# Substitutions in a minibinder against a Bacilli phosphohydrolase

The target was a phosphohydrolase from Bacilli. Its binding site combined strands bearing aromatic and aliphatic side chains with neighbouring helices and loops.

Target sequence: MLGHNNIDWGGLGMQPDIICANGVFCADGKVLLTRESKNTAYYFPGGKVGVGETLTQTLQRELKEELSLVVSPDRFKWAFTHRGTAYNQPGKIVELNCFLVAGSGALKVDSEVYDYKWCRPDDSRIAEVVREALARYSWVVE

The starting binder had 63 residues in three helices: MDYDELLEKFRRPLARLSLEAIRDELAFLQEYVKTASPEGRPIVIRRIRATQQAIREKIASLQ

In silico complex, binder last:
């Protein structure tokens, strides 16, 4: 996070191809991540901003779809925005608009469609762009 | 967690940084705020204020 000694702008000058809204669920130094299958990497829960949706509307919809969670948008606290290479899409830039989800440790998660895990931020199965974000913004999870 | 708690999580590590590193963080935030989303802009402004205060505190501690 605060290791900006040779200012790393974290993709600040990049134009994103994909704009996402993402939830950061923290408990005991771990973050809740999802993946579509056992052969894919873990990401923040969330997804692409829908036509005519705000970021928090997108996140609310995606949390219901991915985790069967019904969460009021007032529990979403904007934490950071990070840009990097989209997972498995070389040359494409994703923008992750990440919201800390208040009270996340007490939530019950339903995994009918997605695999999910409470990951340590350095877990090797995490997608590179997500690992970059967690490293840059480690104070959010701590 | 509310925004005050989130701001404190951001602020706490600043005291452990060198003056140079805190100034680098301020420069990053001042550039970042120019393109911040509506959701992020007021939060980044608060972080800028906190970083400026951390600089003042670091300078005072060196005296």

All structures and outcomes were computed rather than measured, and they may be mistaken. Each step applied substitutions to the template, the best design up to that point. Because substitutions came in groups, their individual effects could only be inferred.

## Step 1: K9R/R47Q

Binder K9, in helix 1, lay against target W139 and V140 and hydrogen-bonded to the V140 and E142 backbones. Binder R47, in helix 3, bonded to the target A79 backbone and touched W139. The mutant looked like a step backward in predicted binding. R9 lost the bond to target E142, and Q47 only grazed target W139, suggesting that glutamine was too short to replace arginine.

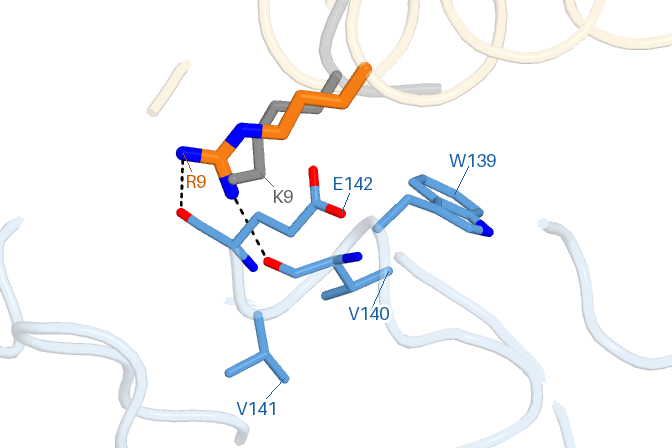
K9R is shown beside target W139, V140 and E142, with the old side chain gray, the new one orange and the target blue. Here and below, any dashes link polar atoms that lie close in one sampled model; the text counts only contacts that most of the models share.

## Step 2: L6E/D24S

Binder L6, in helix 1, contacted target A79 and W139, while D24, in helix 2, met target I7. Introducing L6E/D24S was predicted to lower binding. E6 touched target L100 instead, S24 made no lasting contact, and binder Y3 lost its bond to the target W78 backbone. A carboxylate probably suited this nonpolar patch poorly.

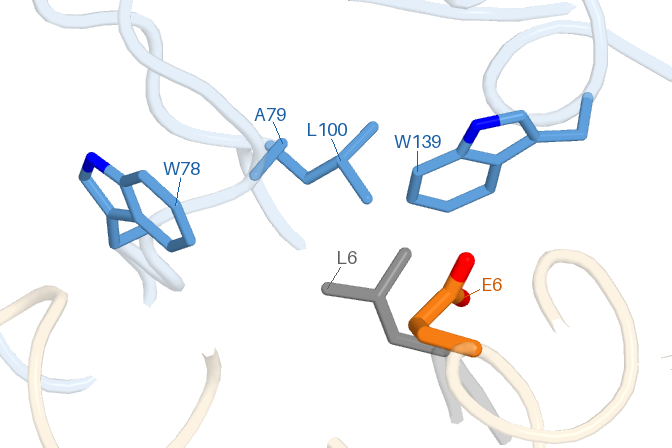
L6E is shown with target W78, A79, L100 and W139.

## Step 3: L14N/E39D

Binder L14, in helix 1, touched target L2, and E39, in helix 3, lay across target L55, W78 and F99. The binder with L14N/E39D was a far weaker predicted hit than the template. It could not be placed reliably, so no contacts explained the result, although both substitutions reduced nonpolar surface.

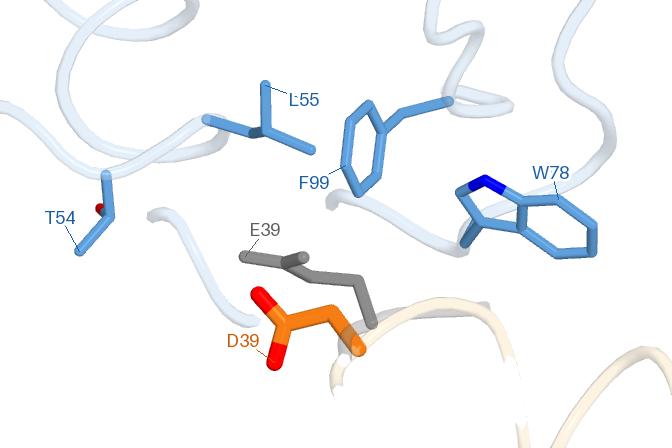
E39D is overlaid on the template pose near target L55, W78 and F99.

## Step 4: L6M/F10L/G40L

Binder L6 and F10 both leaned on target W139 from helix 1, while G40, in helix 3, scarcely reached target W78. With L6M/F10L/G40L, the binder was expected to hold the target far less firmly. No dependable binding mode emerged. Reshaping two neighbours of target W139 at once was one possible cause.

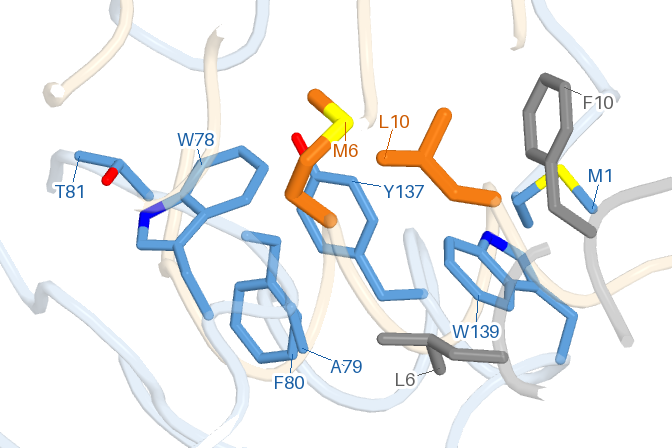
L6M and F10L are overlaid on the template pose near target A79, Y137 and W139.

## Step 5: L17K/E31D

Binder loop residue L17 contacted target L2, and E31, in helix 2, rested on target W9 and L12. In the prediction, this mutant looked like a large setback. Its placement was uncertain, but the charge introduced at a hydrophobic contact or the shorter reach of aspartate may have contributed.

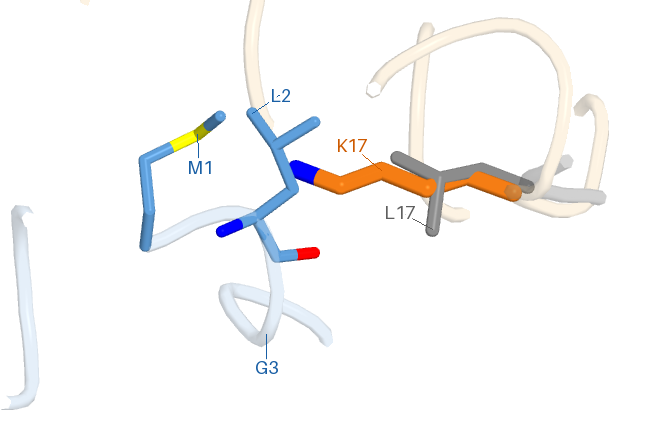
L17K is overlaid on the template pose near target M1, L2 and G3.

## Step 6: V44F/R47D

In binder helix 3, V44 sat against target W78, about a turn from R47 and its bond to target A79. Introducing V44F/R47D lowered predicted binding sharply. The complex was poorly defined. Aspartate lacks arginine's side-chain hydrogen-bond donors, and phenylalanine may have crowded target W78.

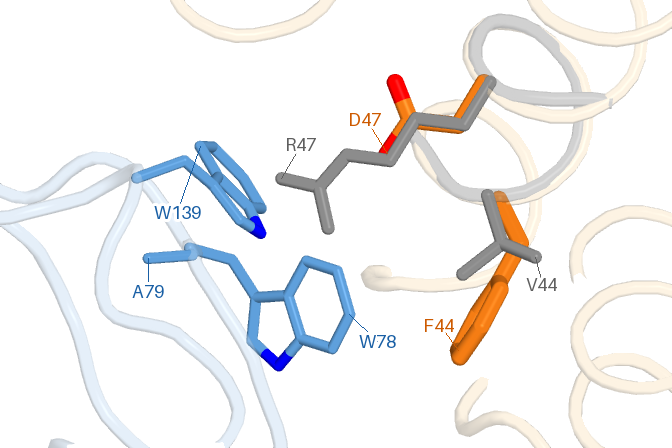
V44F and R47D are overlaid on the template pose near target W78, A79 and W139.

## Step 7: E25L/Y32F

In binder helix 2, E25 touched target L2, while Y32 contacted target L12 and W78 and bonded to the T81 backbone. The E25L/Y32F binder was a much weaker computed hit than the template. No reliable arrangement was found, leaving it unclear whether the lost charge or the lost hydroxyl mattered.

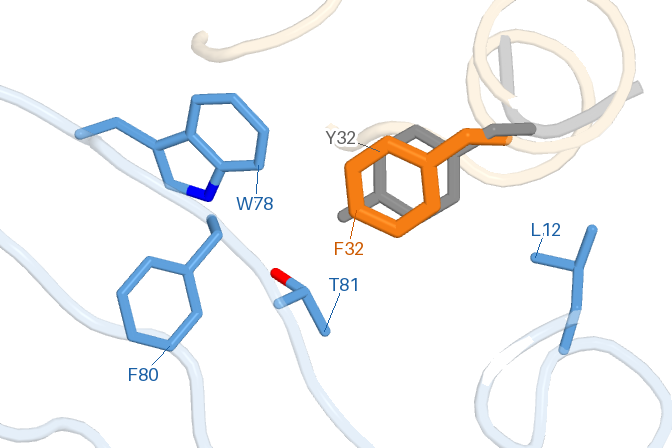
Y32F is overlaid on the template pose near target L12, W78 and T81.

## Step 8: Y32Q/S37N

Binder Y32 spanned target L12, W78 and T81, whereas loop residue S37 only brushed target L55 and W78. With Y32Q/S37N, the binder was predicted to hold the target far more firmly, and it became the template.

N37 settled against target L55 and hydrogen-bonded to target N97. Q32 retained only target L12, and binder E25 left target L2. The new loop contacts plausibly drove the gain, though removing the bulky ring may also have helped. The tyrosine's hydrogen bond appeared dispensable in this combination.

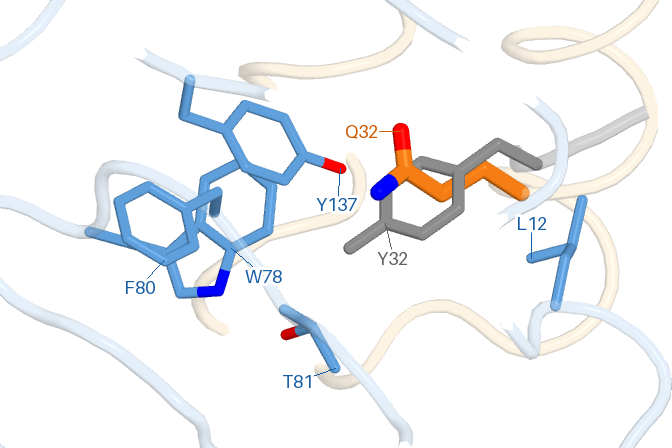
Y32Q is shown with target L12, W78, F80 and T81.

## Step 9: E31W/G40F

Binder E31 lay on target W9 and L12, and G40 made only glancing contact with target W78. The mutant looked like an improvement in predicted binding and was carried forward.

F40 covered target L55, W78 and F99, while W31 touched target W9. The binder shifted, drawing its F28 and Q32 away from target L12. The phenyl ring probably filled hydrophobic space that glycine had left open. Leucine had been tried there in step 4, but its different shape and accompanying substitutions prevented a direct comparison.

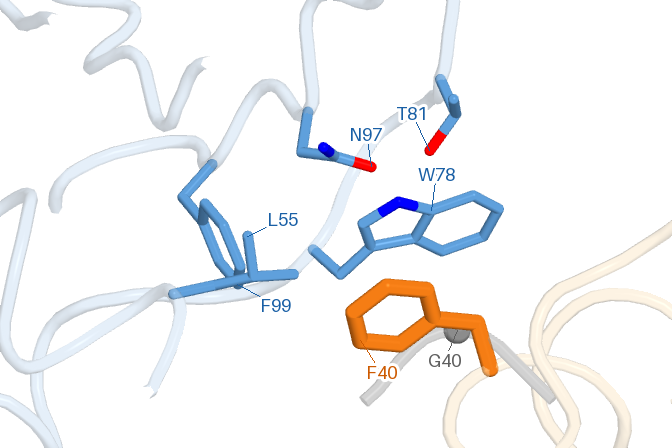
G40F is shown with target L55, W78, N97 and F99.

## Step 10: Y3F/I43P/R47G

Binder Y3 touched target K77 and bonded to the W78 backbone. In helix 3, I43 met target W78 and R47 bridged target A79 and W139. Introducing Y3F/I43P/R47G was predicted to reduce binding greatly. No trustworthy pose resulted. Proline and glycine both tend to destabilize helices, so helix 3 itself may have suffered.

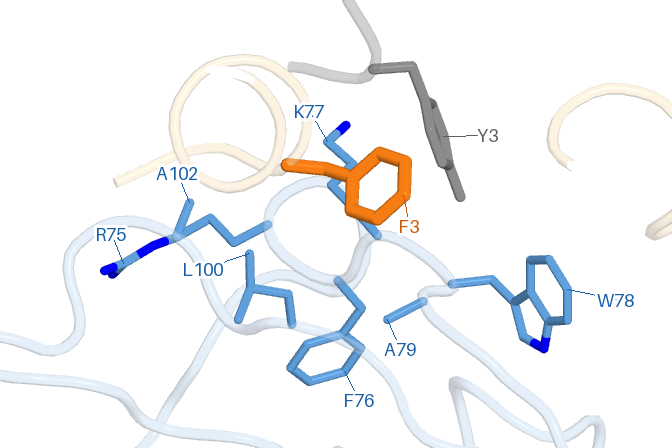
Y3F is overlaid on the template pose near target K77, W78 and L100.

## Step 11: P13I/R47Y

Binder P13, in helix 1, skimmed target W139, which R47 also contacted while bonding to target A79. The P13I/R47Y binder was a far weaker predicted hit than the template. Its pose shifted, with I13 meeting target L2 and binder K9 releasing target V140. Y47 still touched target W139 but lacked the backbone bond, suggesting that packing alone could not replace arginine.

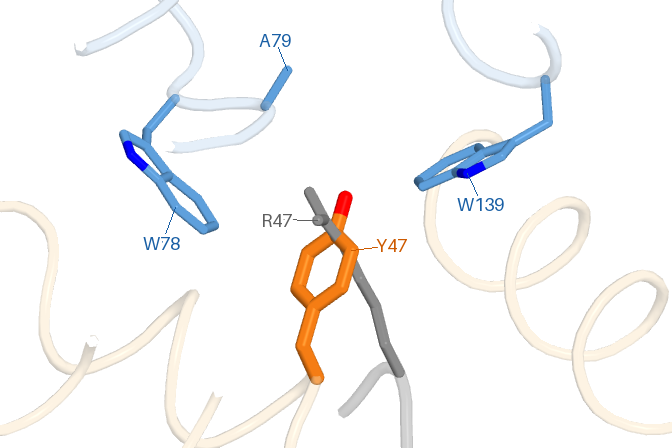
R47Y is shown with target W78, A79 and W139.

## Step 12: K9T/F28Y

Binder K9 contacted target W139 and bonded to the V140 backbone, while F28, in helix 2, lay against target W9, R136 and Y137. With K9T/F28Y, the modelled binder held the target less firmly. T9 kept only target W139, and Y28 gained a hydrogen bond to target Y137 but left W9. The new bond apparently did not offset these losses.

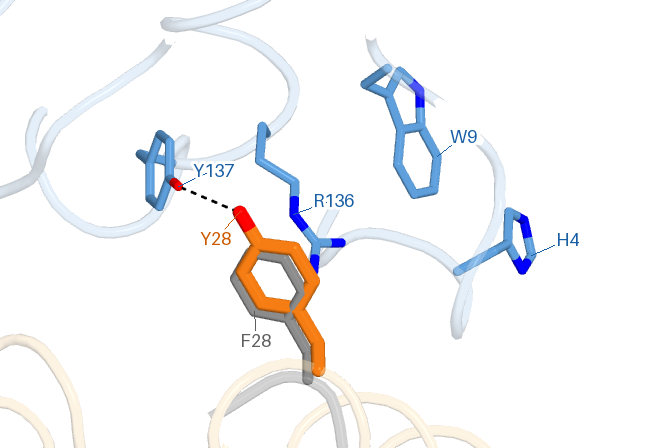
F28Y is shown with target H4, W9, R136 and Y137.

## Step 13: Y3Q/K9Q/T35I

Binder Y3 rested on target K77, K9 on target W139 and V140, and T35, in helix 2, hardly reached target L12. The mutant looked like a decline in computed binding. Both glutamines made backbone hydrogen bonds, but packing against target K77 and V140 disappeared, and I35 found no steady partner. The original side chains therefore seemed to contribute nonpolar contact as well.

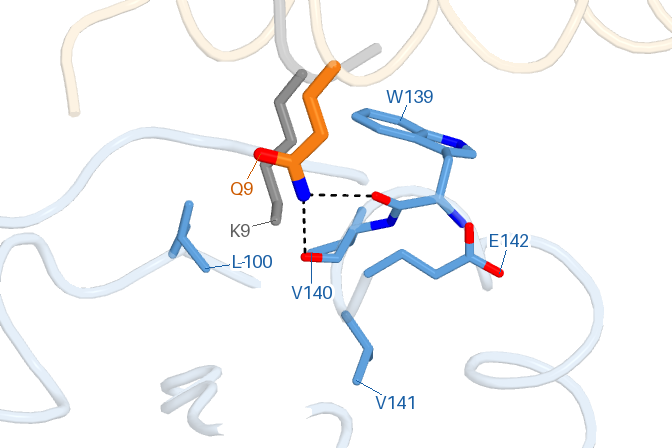
K9Q is shown with target W139, V140 and E142.

## Step 14: M1L/E25Y/W31Q

Binder M1 touched target L100, E25 now formed a salt bridge with target R136, and W31 lay on target W9. Introducing M1L/E25Y/W31Q cut predicted binding steeply. L1 moved to target A102, Y25 met target W9 and W139, and Q31 made no stable contact. Losing the salt bridge and the packing at binder position 31 probably outweighed the new contacts.

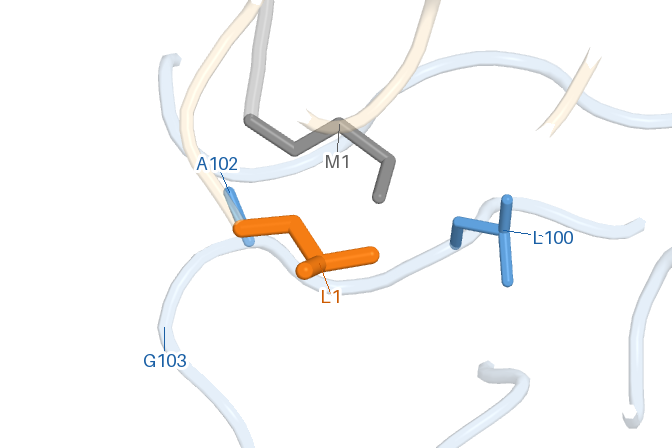
Binder M1L is shown with target L100, A102 and G103.

## Step 15: K9R/F40M/R47M

Binder K9 and R47 bonded to the target backbone, and F40 spanned target L55, W78 and F99. The triple mutant was a much weaker predicted hit than the template. R9 kept its bond to target V140 but lost its packing, M40 reached only target W78, and M47 only target W139. Methionine seemed to supply neither the ring's breadth nor arginine's hydrogen bond.

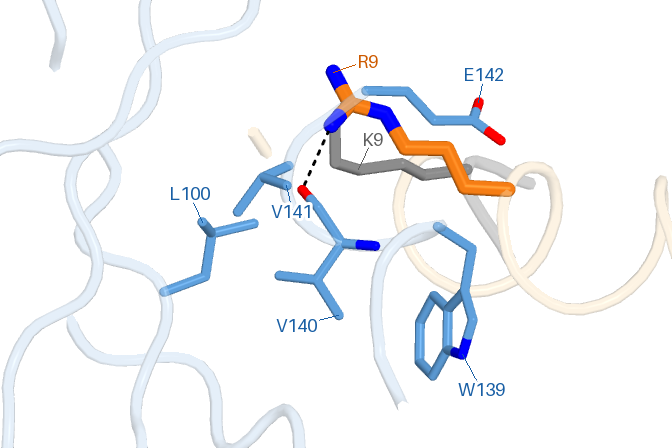
K9R is shown with target L100, W139, V140 and E142.

## Step 16: I43W/R47L

Binder I43 sat on target W78, one turn from R47 and its contacts with target A79 and W139. With I43W/R47L, the binder was expected to hold the target far less firmly. W43 took over the bond to target A79, and L47 disengaged. The pose moved, separating binder F40 from target L55 and F99, and binder V44 from target W78. The relocated bond apparently could not compensate for the disturbed packing of helix 3.

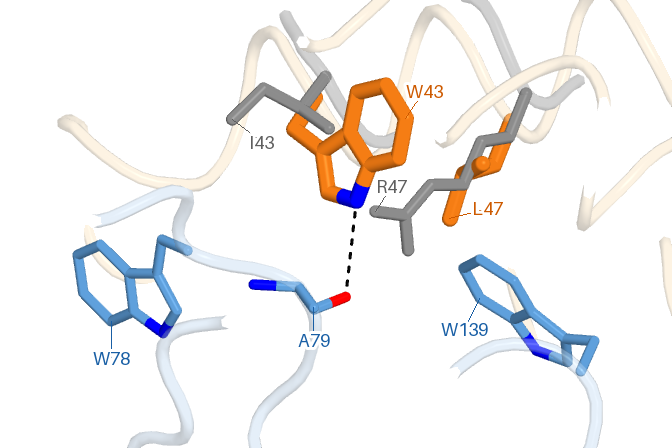
I43W and R47L are shown with target W78, A79 and W139.

## Step 17: P13H/W31E/V44I

Binder P13 lightly touched target W139, W31 contacted target W9, and V44 met target W78. The mutant looked like an advance in predicted binding and became the template.

H13 lay against target W139, while E31 and I44 kept their predecessors' partners. Binder L6, A27 and F28 gained contacts with target A79, W9 and L12, respectively. Removing a helical proline and slightly enlarging residue 44 may have improved the fit. The return to glutamate suggested that tryptophan was unnecessary at position 31.

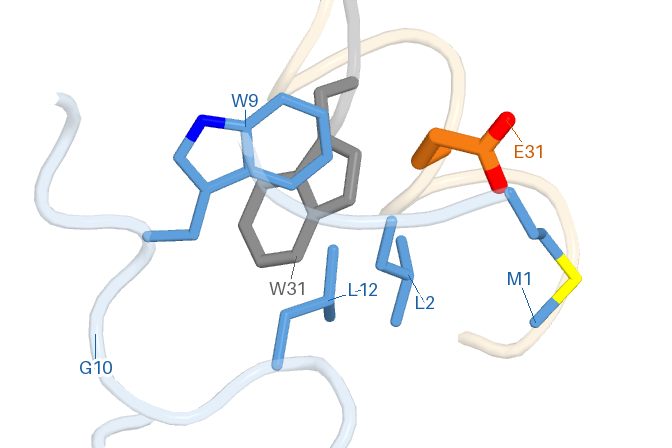
W31E is shown with target L2, W9 and L12.

## Step 18: K9L/F40D/R47M

Binder K9 bonded to the backbones of target V140 and E142, R47 bonded to target A79, and F40 covered target L55, W78 and F99. Introducing K9L/F40D/R47M was predicted to weaken binding severely. L9 and M47 made none of those bonds, and D40 retained only target W78. The missing donors and a charge in the hydrophobic patch were the likely causes.

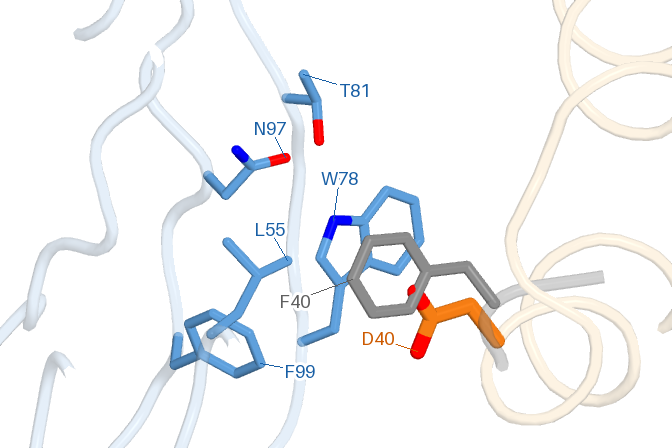
F40D is shown with target L55, W78, N97 and F99.

## Final design: P13H/Y32Q/S37N/G40F/V44I

The best design came from step 17, building on steps 8 and 9, and its predicted binding was far better than that of the starting binder.

Final sequence: MDYDELLEKFRRHLARLSLEAIRDELAFLQEQVKTANPEFRPIIIRRIRATQQAIREKIASLQ

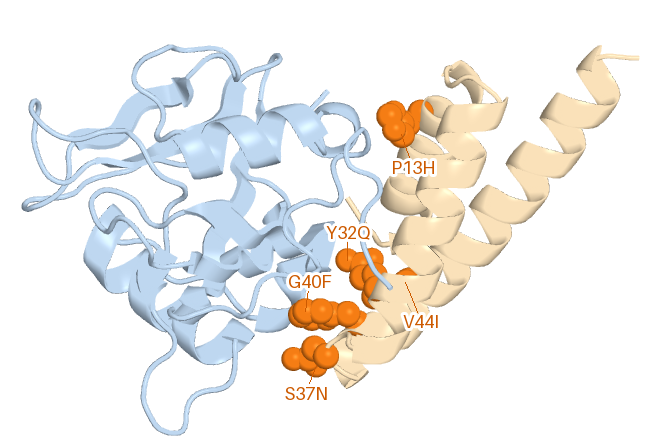
The final complex is shown with the target pale blue, the binder pale orange and side chains that differ from the start as orange spheres.

## What the predictions favored

The predictions favored hydrophobic coverage of target W78 by binder F40, I43 and I44, with the F40 ring extending to target L55 and F99. Binder L6, F10 and H13 gathered around target W139. Side chains that both packed and bonded to the target backbone completed this surface: tyrosine at binder position 3, lysine at 9 and arginine at 47. Every variant replacing one of these three fared worse, although always alongside other substitutions.

On helix 2, the preferred design placed F28 against target W9, L12 and R136, and the acidic E25 opposite target R136. The amide pair Q32/N37 gave the largest predicted gain, though N37's contacts were not evident in the final complex.

The results argued against acidic residues at binder positions 6 and 40, helix-breaking residues in helix 3, large aromatics at 43 or 44, and trading established packing for a new hydrogen bond.